The target is the toxin component of a toxin-antitoxin system from Cyanophyceae, a member of the PIN family. Its binding site is a mostly helical surface with a short stretch of loop.

Target sequence: MRVVLDVNIWISALLWGGLPSQILHLSRQNKITIFVSESLLGELETTLKRTKFKNQLEKRNHTVEYLIAITQGFSNKCPNLSLNVPELRDVKDNHILATALSAQAEVLITGDQDLLVLDNFRGILIMKPTDFLNLYYTLTS

Starting minibinder, 72 residues: MTALQQQIEYLDKLAKEGYTFEEMKERFPQWVKENAKDPKEIAPAYSVAMLVFNIFDDPAELVEFLKKLAAQ

Predicted complex (target, then binder):
């Protein structure tokens, strides 16, 4: 199963654990394949360097460099894709959807309501981490 | 040798000697305390290794993943 995580799901999995980190367990077990693009990795790096995360990274003794390396270690790279999505107009949403299309992803995992309302984008299912894990374990039981 | 590389060398030794994943997880913090020279240099490498411990459950897979990180 080919999957893309948005930036906030990566941050949750890496810093906070919980349900988002269970998706990383599935990738480690080769049960799913997580994809990233250079644009997604760049957005993750920029987001982790913001002031609100700097204090949390220092408190946890994490570096942006190690967190990016972990992200790359759990994922496969797909090419950047230029995407024009007139209905969204948000450059951030374009990059995540473009990554999902480039990866030929079956699922895009996000907490972003602007993406979730799409539900299905060009054959890509868009859902929360909880909904993905429930679907996955229902299908593999 | 970097702090991460020293930690990988120790964990690789334990994996090759047949220690279980749980035994490695118990021994690693103590080894870091005994071998820490500068907490500011060791703390990031230790924190990333402990994050990876929480995701893995096999000694060889853990060591191979950490080696992949160090090679980047």
């Amino acid at each position: 199963m080919r999957v893309v995580l948005d930036v906030n799901i990566w941050i949750s999995a890496l810093l906070w654990g919980g349900l988002p980190s269970q998706i990383l367990h599935l990738s480690r077990q080769n049960k799913i394949t997580i994809f990233v693009s250079e644009s997604l990795l760049g957005e993750l790096e920029t987001t982790l360097k913001r002031t609100k995360f700097k204090n949390q990274l220092e408190k946890r003794n994490h570096t942006v460099e190690y967190l990016i390396a972990i992200t790359q270690g759990f994922s496969n790279k797909c090419p950047n894709l230029s995407l024009n999505v007139p209905e969204l107009r948000d450059v951030k949403d374009n990059h995540i959807l473009a990554t999902a299309l480039s990866a030929q992803a079956e699922v895009l995992i996000t907490g972003d309501q602007d993406l979730l309302v799409l539900d299905n984008f060009r054959g890509i299912l868009i859902m929360k981490p909880t909904d993905f894990l429930n679907l996955y374990y229902t299908l593999t039981s | 040798m970097t702090a991460l590389q020293q930690q990988i060398e120790y964990l690789d030794k334990l994996a090759k000697e047949g220690y279980t994943f749980e035994e490695m997880k118990e021994r690693f913090p103590q080894w870091v305390k005994e071998n820490a020279k500068d907490p500011k240099e060791i703390a990031p490498a230790y924190s990333v290794a402990m994050l990876v411990f929480n995701i893995f459950d096999d000694p060889a897979e853990l060591v191979e993943f950490l080696k992949k990180l160090a090679a980047q």

The target offers hydrophobic side chains at Leu14, Leu24, Tyr66, Ile70 and Phe74, polar ones at His25 and Arg28, and a loop from Asn61 to Thr63. The binder faces them mainly with its third and fourth helices. Every structure and outcome here comes from a structure prediction model rather than measurement, so real binding may differ. All mutations are in the binder, and each mutant is compared with the baseline, the best design so far.

Serine in place of Pro44 is predicted to impair binding. The proline, in helix 3, rests against the target's Thr63 and Tyr66, while the mutant cannot be placed reliably. A small polar side chain probably makes a poor substitute for the ring's nonpolar surface.

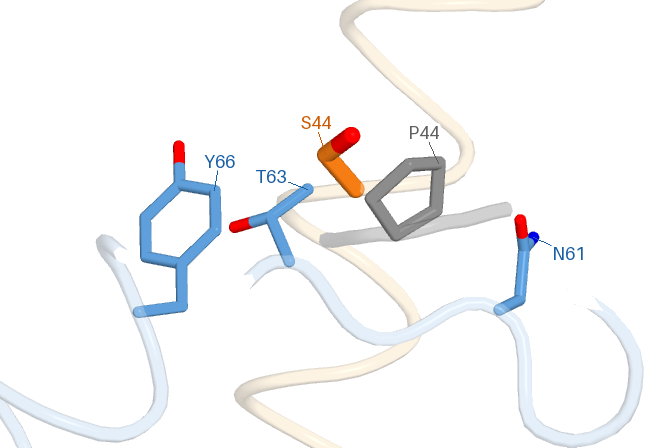
Serine in place of Pro44 near target Asn61, Thr63 and Tyr66, with the old side chain gray, the new one orange and target residues blue. Here and below, any dashes link polar atoms that lie close in one sampled model; only those that persist from model to model count as bonds in the text.

Isoleucine in place of Leu4, with tryptophan in place of Leu69, gives a predicted loss. Leu4 in helix 1 touches target Tyr66, and Leu69 in helix 4 touches target Ala69 and Ile70. No dependable complex emerges, and either altered branching or added bulk could be responsible.

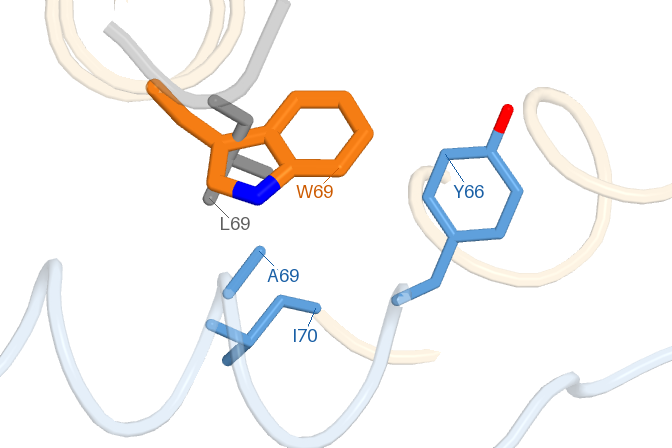
Tryptophan in place of Leu69, near target Tyr66, Ala69 and Ile70.

Threonine in place of Leu51 is computed to be unfavorable. The leucine reaches from helix 3 to target His62 and Ile70. Threonine's contacts are uncertain, but it is probably too short and polar to fill that space.

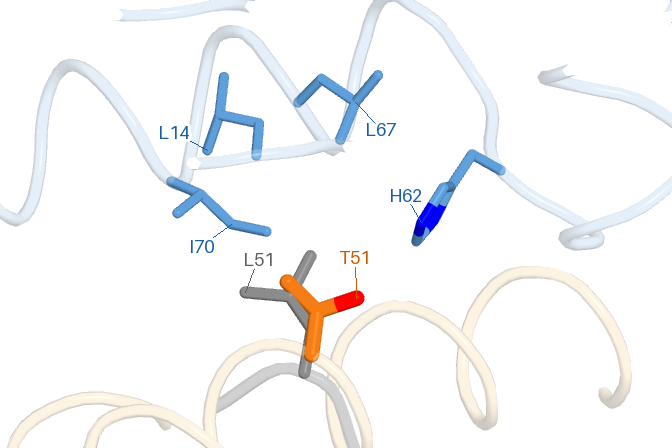
Threonine in place of Leu51, near target Leu14, His62, Leu67 and Ile70.

Alanine in place of Val48 brings a large predicted gain. From helix 3, valine touches target Tyr66 and Ile70, whereas alanine keeps only Tyr66. However, binder Leu51 now reaches target Leu14, binder Val52 meets Ile70, and binder Gln72 hydrogen-bonds to the backbone of target Ala69. The smaller side chain may let the helix settle closer. This mutant becomes the baseline.

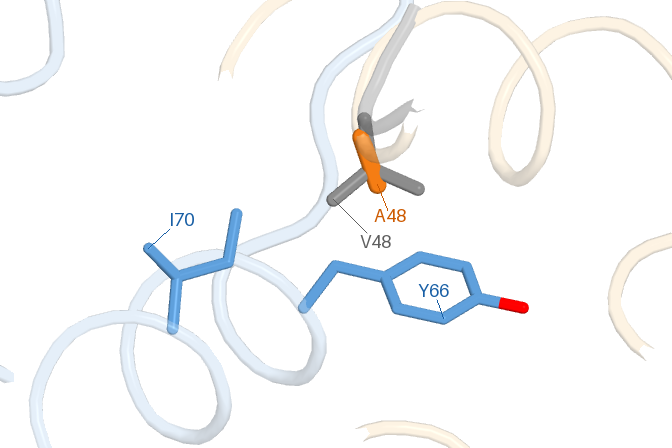
Alanine in place of Val48, near target Tyr66 and Ile70.

Leucine in place of Phe56, with aspartate in place of Glu61, is predicted to improve binding. The loop leucine still touches target Arg28 and Phe74, and the shorter acid in helix 4 keeps the salt bridge to Arg28. Binder Asp57 trades its own Arg28 salt bridge for a hydrogen bond to target His25, and binder Phe65 adds packing against Arg28 and Ile70. Two backbone-mediated hydrogen bonds disappear, from binder Ile55 to Arg28 and binder Gln72 to Ala69. Repacking may outweigh those losses, though neither mutation can be credited alone. Both are carried forward.

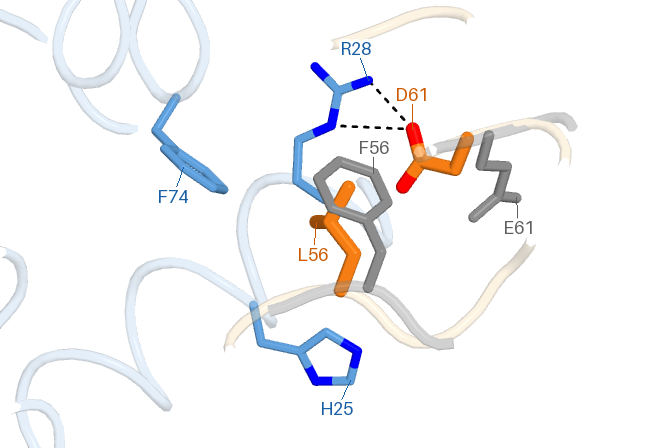
Leucine in place of Phe56 and aspartate in place of Glu61, near target His25, Arg28 and Phe74.

With histidine in place of Phe21 and glycine in place of Pro59, the predicted effect is about neutral. These positions, in helices 2 and 4, make no lasting target contact before or after. The baseline stays as it is.

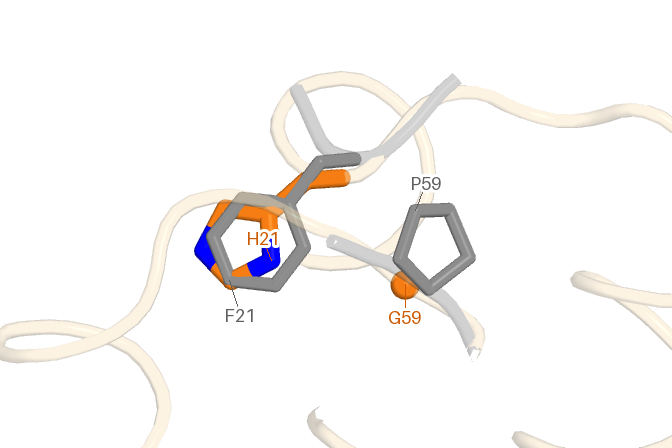
Histidine in place of Phe21 and glycine in place of Pro59, with no target residue nearby.

Asparagine in place of Leu51, plus aspartate in place of Leu69, is computed to be strongly unfavorable. Between them, the leucines cover target Leu14, His62, Tyr66, Ala69 and Ile70. The mutant has no trustworthy docking arrangement, plausibly because burying an amide and a charge on this largely nonpolar surface is costly.

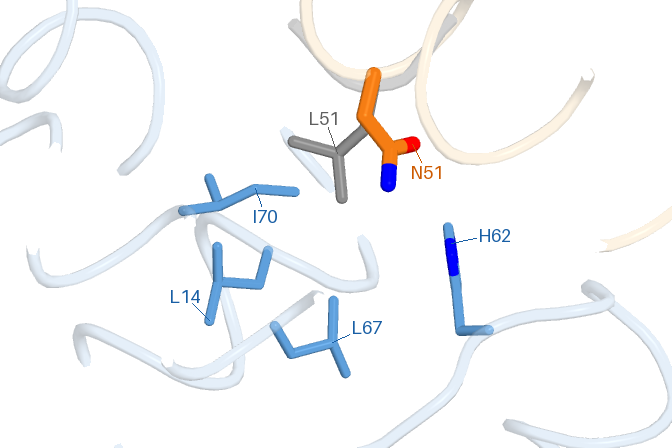
Asparagine in place of Leu51, overlaid on the baseline pose near target Leu14, His62 and Ile70.

Valine in place of Pro44, with lysine in place of Phe65, produces a large predicted loss. Besides removing the proline from target Thr63 and Tyr66, this removes a helix 4 ring spanning target Arg28, Ile70, Gly73 and Phe74. Lysine might also be repelled by Arg28, but the mutant's placement is too uncertain to tell.

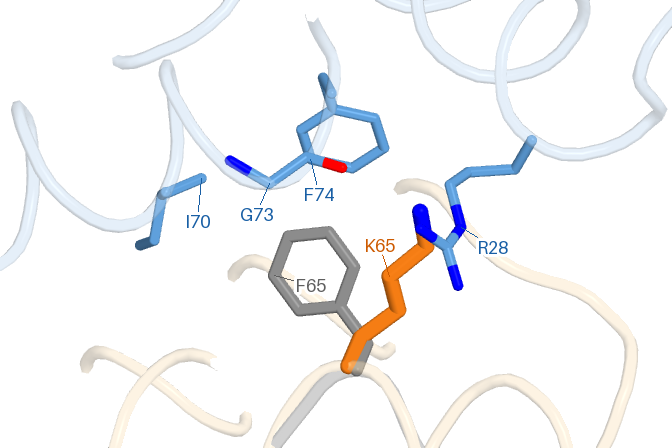
Lysine in place of Phe65, overlaid on the baseline pose near target Arg28, Ile70, Gly73 and Phe74.

Tryptophan in place of both Ala48 and Leu51 is predicted to impair binding greatly. Trp48 retains target Tyr66. Trp51 leaves His62 but touches target Leu14, Leu24, Ile70 and Phe74 and hydrogen-bonds to the Leu14 backbone. Despite further new hydrogen bonds elsewhere, binder Phe65 and Leu69 both lose Ile70, and Leu69 also loses Tyr66, suggesting that the bulky rings displace helix 4.

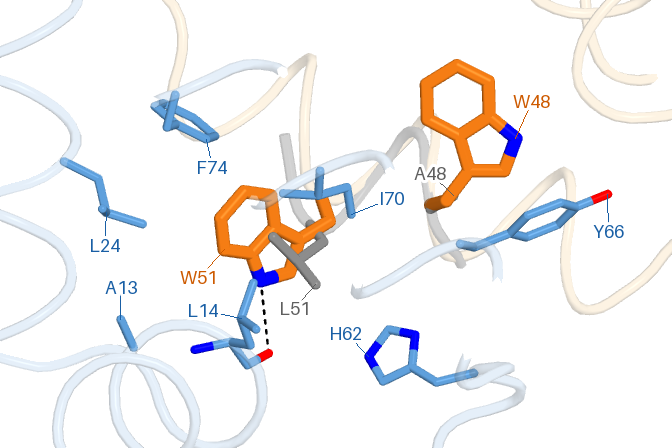
Tryptophan in place of Ala48 and Leu51, near target Leu14, Leu24, Tyr66, Ile70 and Phe74.

For tyrosine in place of Leu4 and alanine in place of Ile55, the predicted effect is strongly negative. Ile55 in helix 3 lies against target Leu24, His25 and Phe74, which a methyl group is unlikely to cover. Without a reliable complex, that cannot be separated from the change beside target Tyr66.

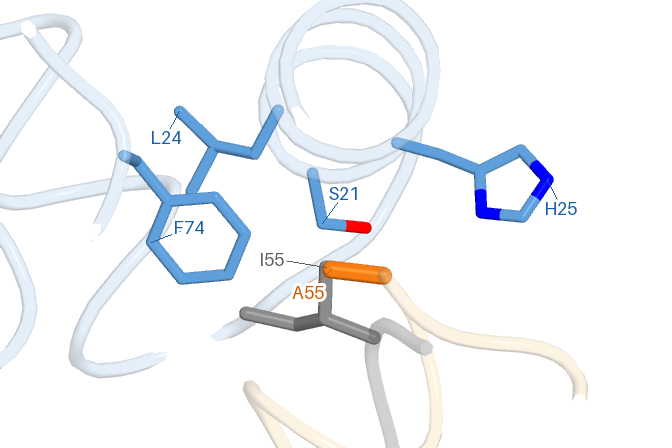
Alanine in place of Ile55, near target Ser21, Leu24, His25 and Phe74.

Arginine in place of Ser47 is a predicted loss. This helix 3 serine hydrogen-bonds to the backbones of target Arg60 and Asn61. Arginine keeps only the Arg60 bond and leans on target His62, which binder Leu51 no longer touches. The long side chain seems to intrude on its neighbor's packing.

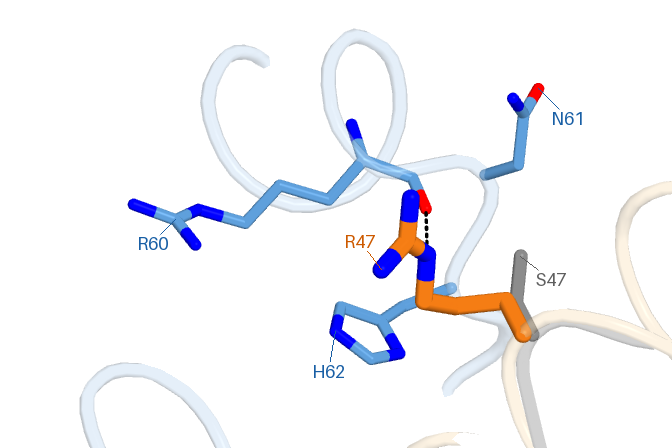
Arginine in place of Ser47, near target Arg60, Asn61 and His62.

Tyrosine in place of Leu51, with serine in place of Ile55, is computed to be very unfavorable. The original pair spans the target from Leu14 and Ile70 to Leu24 and Phe74. The new contacts are unresolved, but tyrosine may crowd one spot while serine underfills the other.

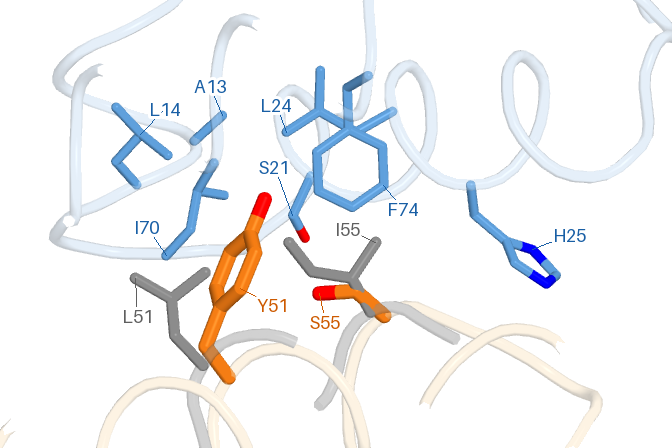
Tyrosine in place of Leu51 and serine in place of Ile55, overlaid on the baseline pose near target Leu14, Leu24, Ile70 and Phe74.

Glutamate in place of Ser47 and glutamine in place of Ile55 together give a large predicted loss. No convincing binding mode remains. Glutamate cannot donate a hydrogen bond to the target backbone as serine can, and glutamine brings an amide to target Leu24 and Phe74, so both may contribute.

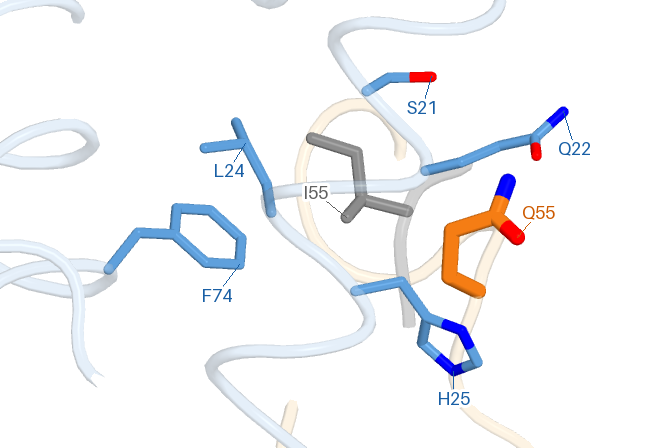
Glutamine in place of Ile55, overlaid on the baseline pose near target Leu24, His25 and Phe74.

Valine in place of Leu4, with tyrosine in place of Ile55, is predicted to impair binding severely. The binder's position becomes uncertain. Valine may fall short of target Tyr66, and tyrosine may be too large for isoleucine's spot against target Leu24, His25 and Phe74.

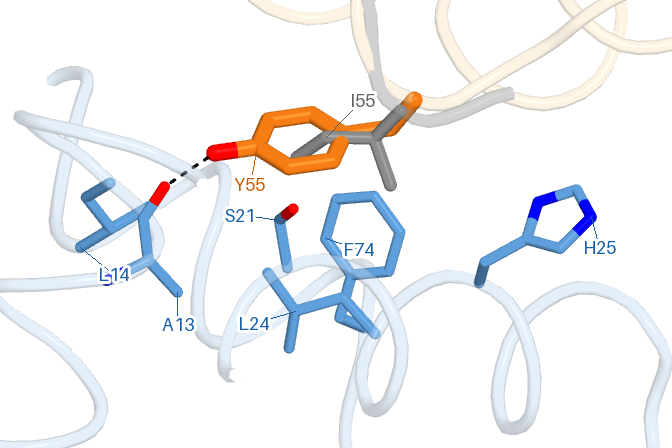
Tyrosine in place of Ile55, near target Leu14, Leu24, His25 and Phe74.

Tyrosine in place of Phe65, plus valine in place of Leu69, has a strongly negative predicted effect. Both positions keep their packing partners, and tyrosine adds a hydrogen bond to the backbone of target Ile70. Binder Lys68 comes near the like-charged target Arg28, which may hurt, but the contacts do not readily explain so large a drop.

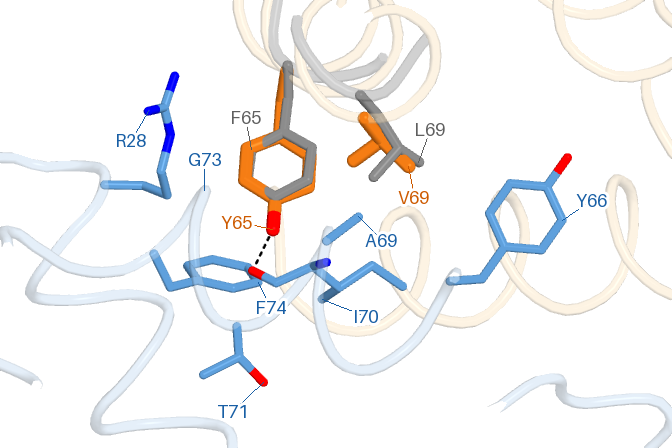
Tyrosine in place of Phe65 and valine in place of Leu69, near target Arg28, Tyr66, Ile70 and Phe74.

Leucine in place of Pro44 is computed to be unfavorable. It keeps target Thr63 but exchanges Tyr66 for Asn61, and binder Ser47 loses its hydrogen bond to the Asn61 backbone. Since serine also fares worse here, proline's compact shape probably matters beyond its hydrophobicity.

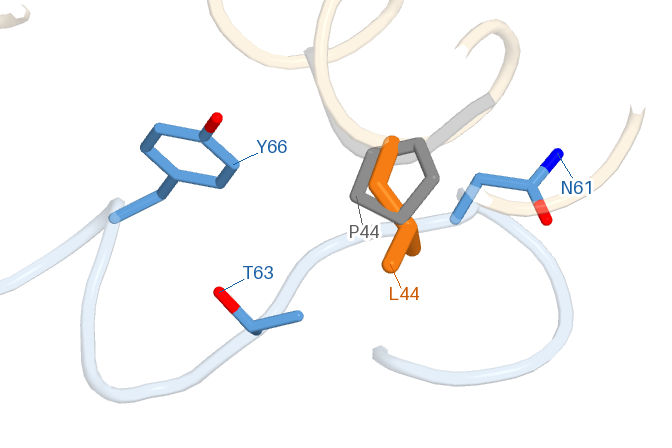
Leucine in place of Pro44, near target Asn61, Thr63 and Tyr66.

Leucine in place of Ala43, with valine in place of Phe65, yields a large predicted loss. Position 43 in helix 3 still touches target Asn61, but valine holds only target Arg28 and Phe74, giving up Ile70 and Gly73. Binder Ser47 loses its Asn61 hydrogen bond and binder Leu69 leaves Tyr66. New packing elsewhere apparently fails to compensate.

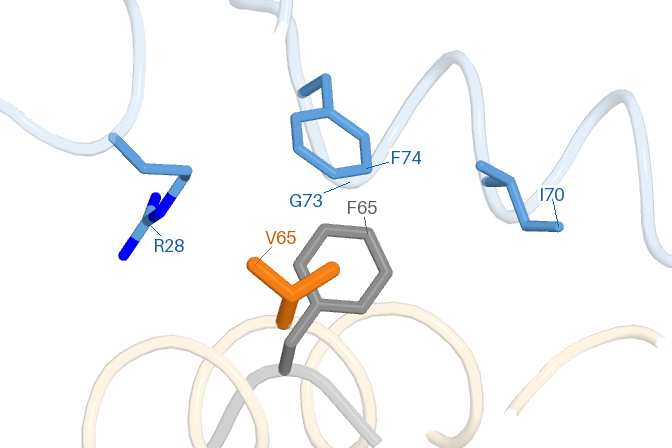
Valine in place of Phe65, near target Arg28, Ile70, Gly73 and Phe74.

Alanine in place of Ile42, with valine in place of Ala49, is predicted to improve binding. Neither helix 3 position steadily touches the target before or after, and binder Leu69 loses target Tyr66, so the contacts do not explain the result. A change in the binder's internal packing is one possibility. Both mutations join the baseline.

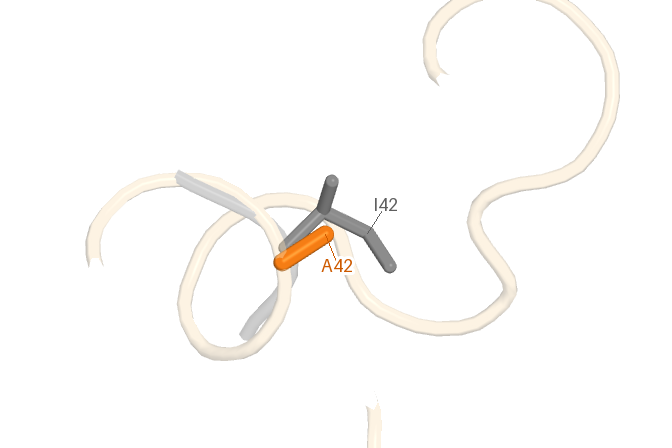
Alanine in place of Ile42, with no target residue nearby.

Arginine in place of Ala43, with histidine in place of Leu51, is computed to be highly unfavorable. Arginine still touches target Asn61. Histidine keeps target Leu14 and Ile70 and hydrogen-bonds to the Leu14 backbone, but loses His62. Burying a polar ring may cost more than that bond returns, though arginine could share the blame.

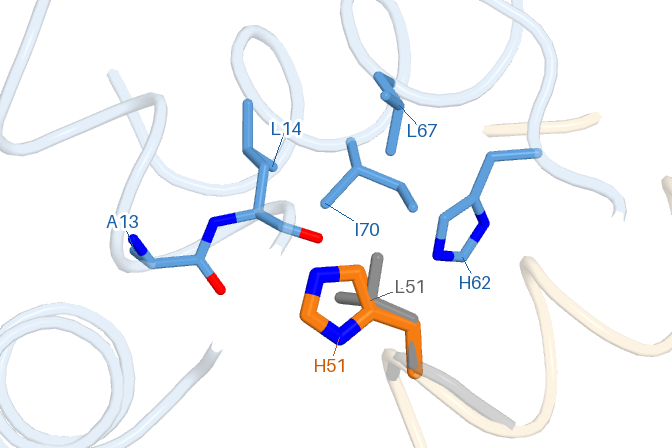
Histidine in place of Leu51, near target Leu14, His62 and Ile70.

The best design overall has alanine in place of Ile42 and Val48, valine in place of Ala49, leucine in place of Phe56 and aspartate in place of Glu61. It shows a large predicted gain over the start, with a confidently modelled interface.

Final sequence: MTALQQQIEYLDKLAKEGYTFEEMKERFPQWVKENAKDPKEAAPAYSAVMLVFNILDDPADLVEFLKKLAAQ

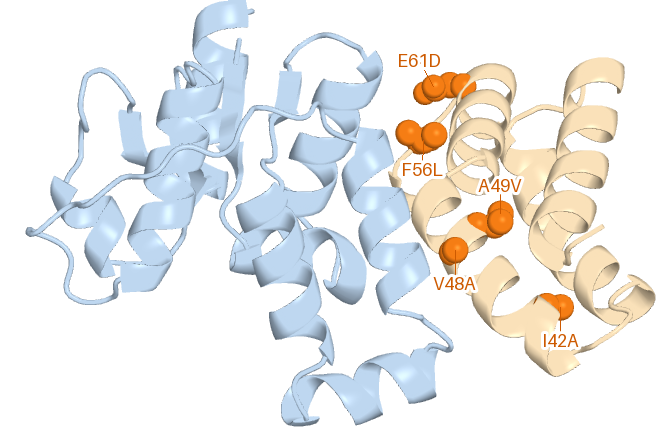
The final complex, with the target pale blue, the binder pale orange and side chains that differ from the start as orange spheres.

Against this target, the predictions favor a closely fitted hydrophobic center. That means medium aliphatic side chains at binder positions 51 and 55 over target Leu14, Leu24, Ile70 and Phe74, and a small alanine at 48 beside target Tyr66. Phenylalanine at 65 and leucines at 4 and 69 also look worth keeping, although they, like Ile55, are changed only in paired mutations.

Around that center, the predictions favor binder Pro44 and Ser47 against the target loop, with leucine at 56 and acids at 61 and 64 meeting target Arg28 in the final design. They disfavor polar, charged or oversized replacements in the center, even in mutants that gain a hydrogen bond.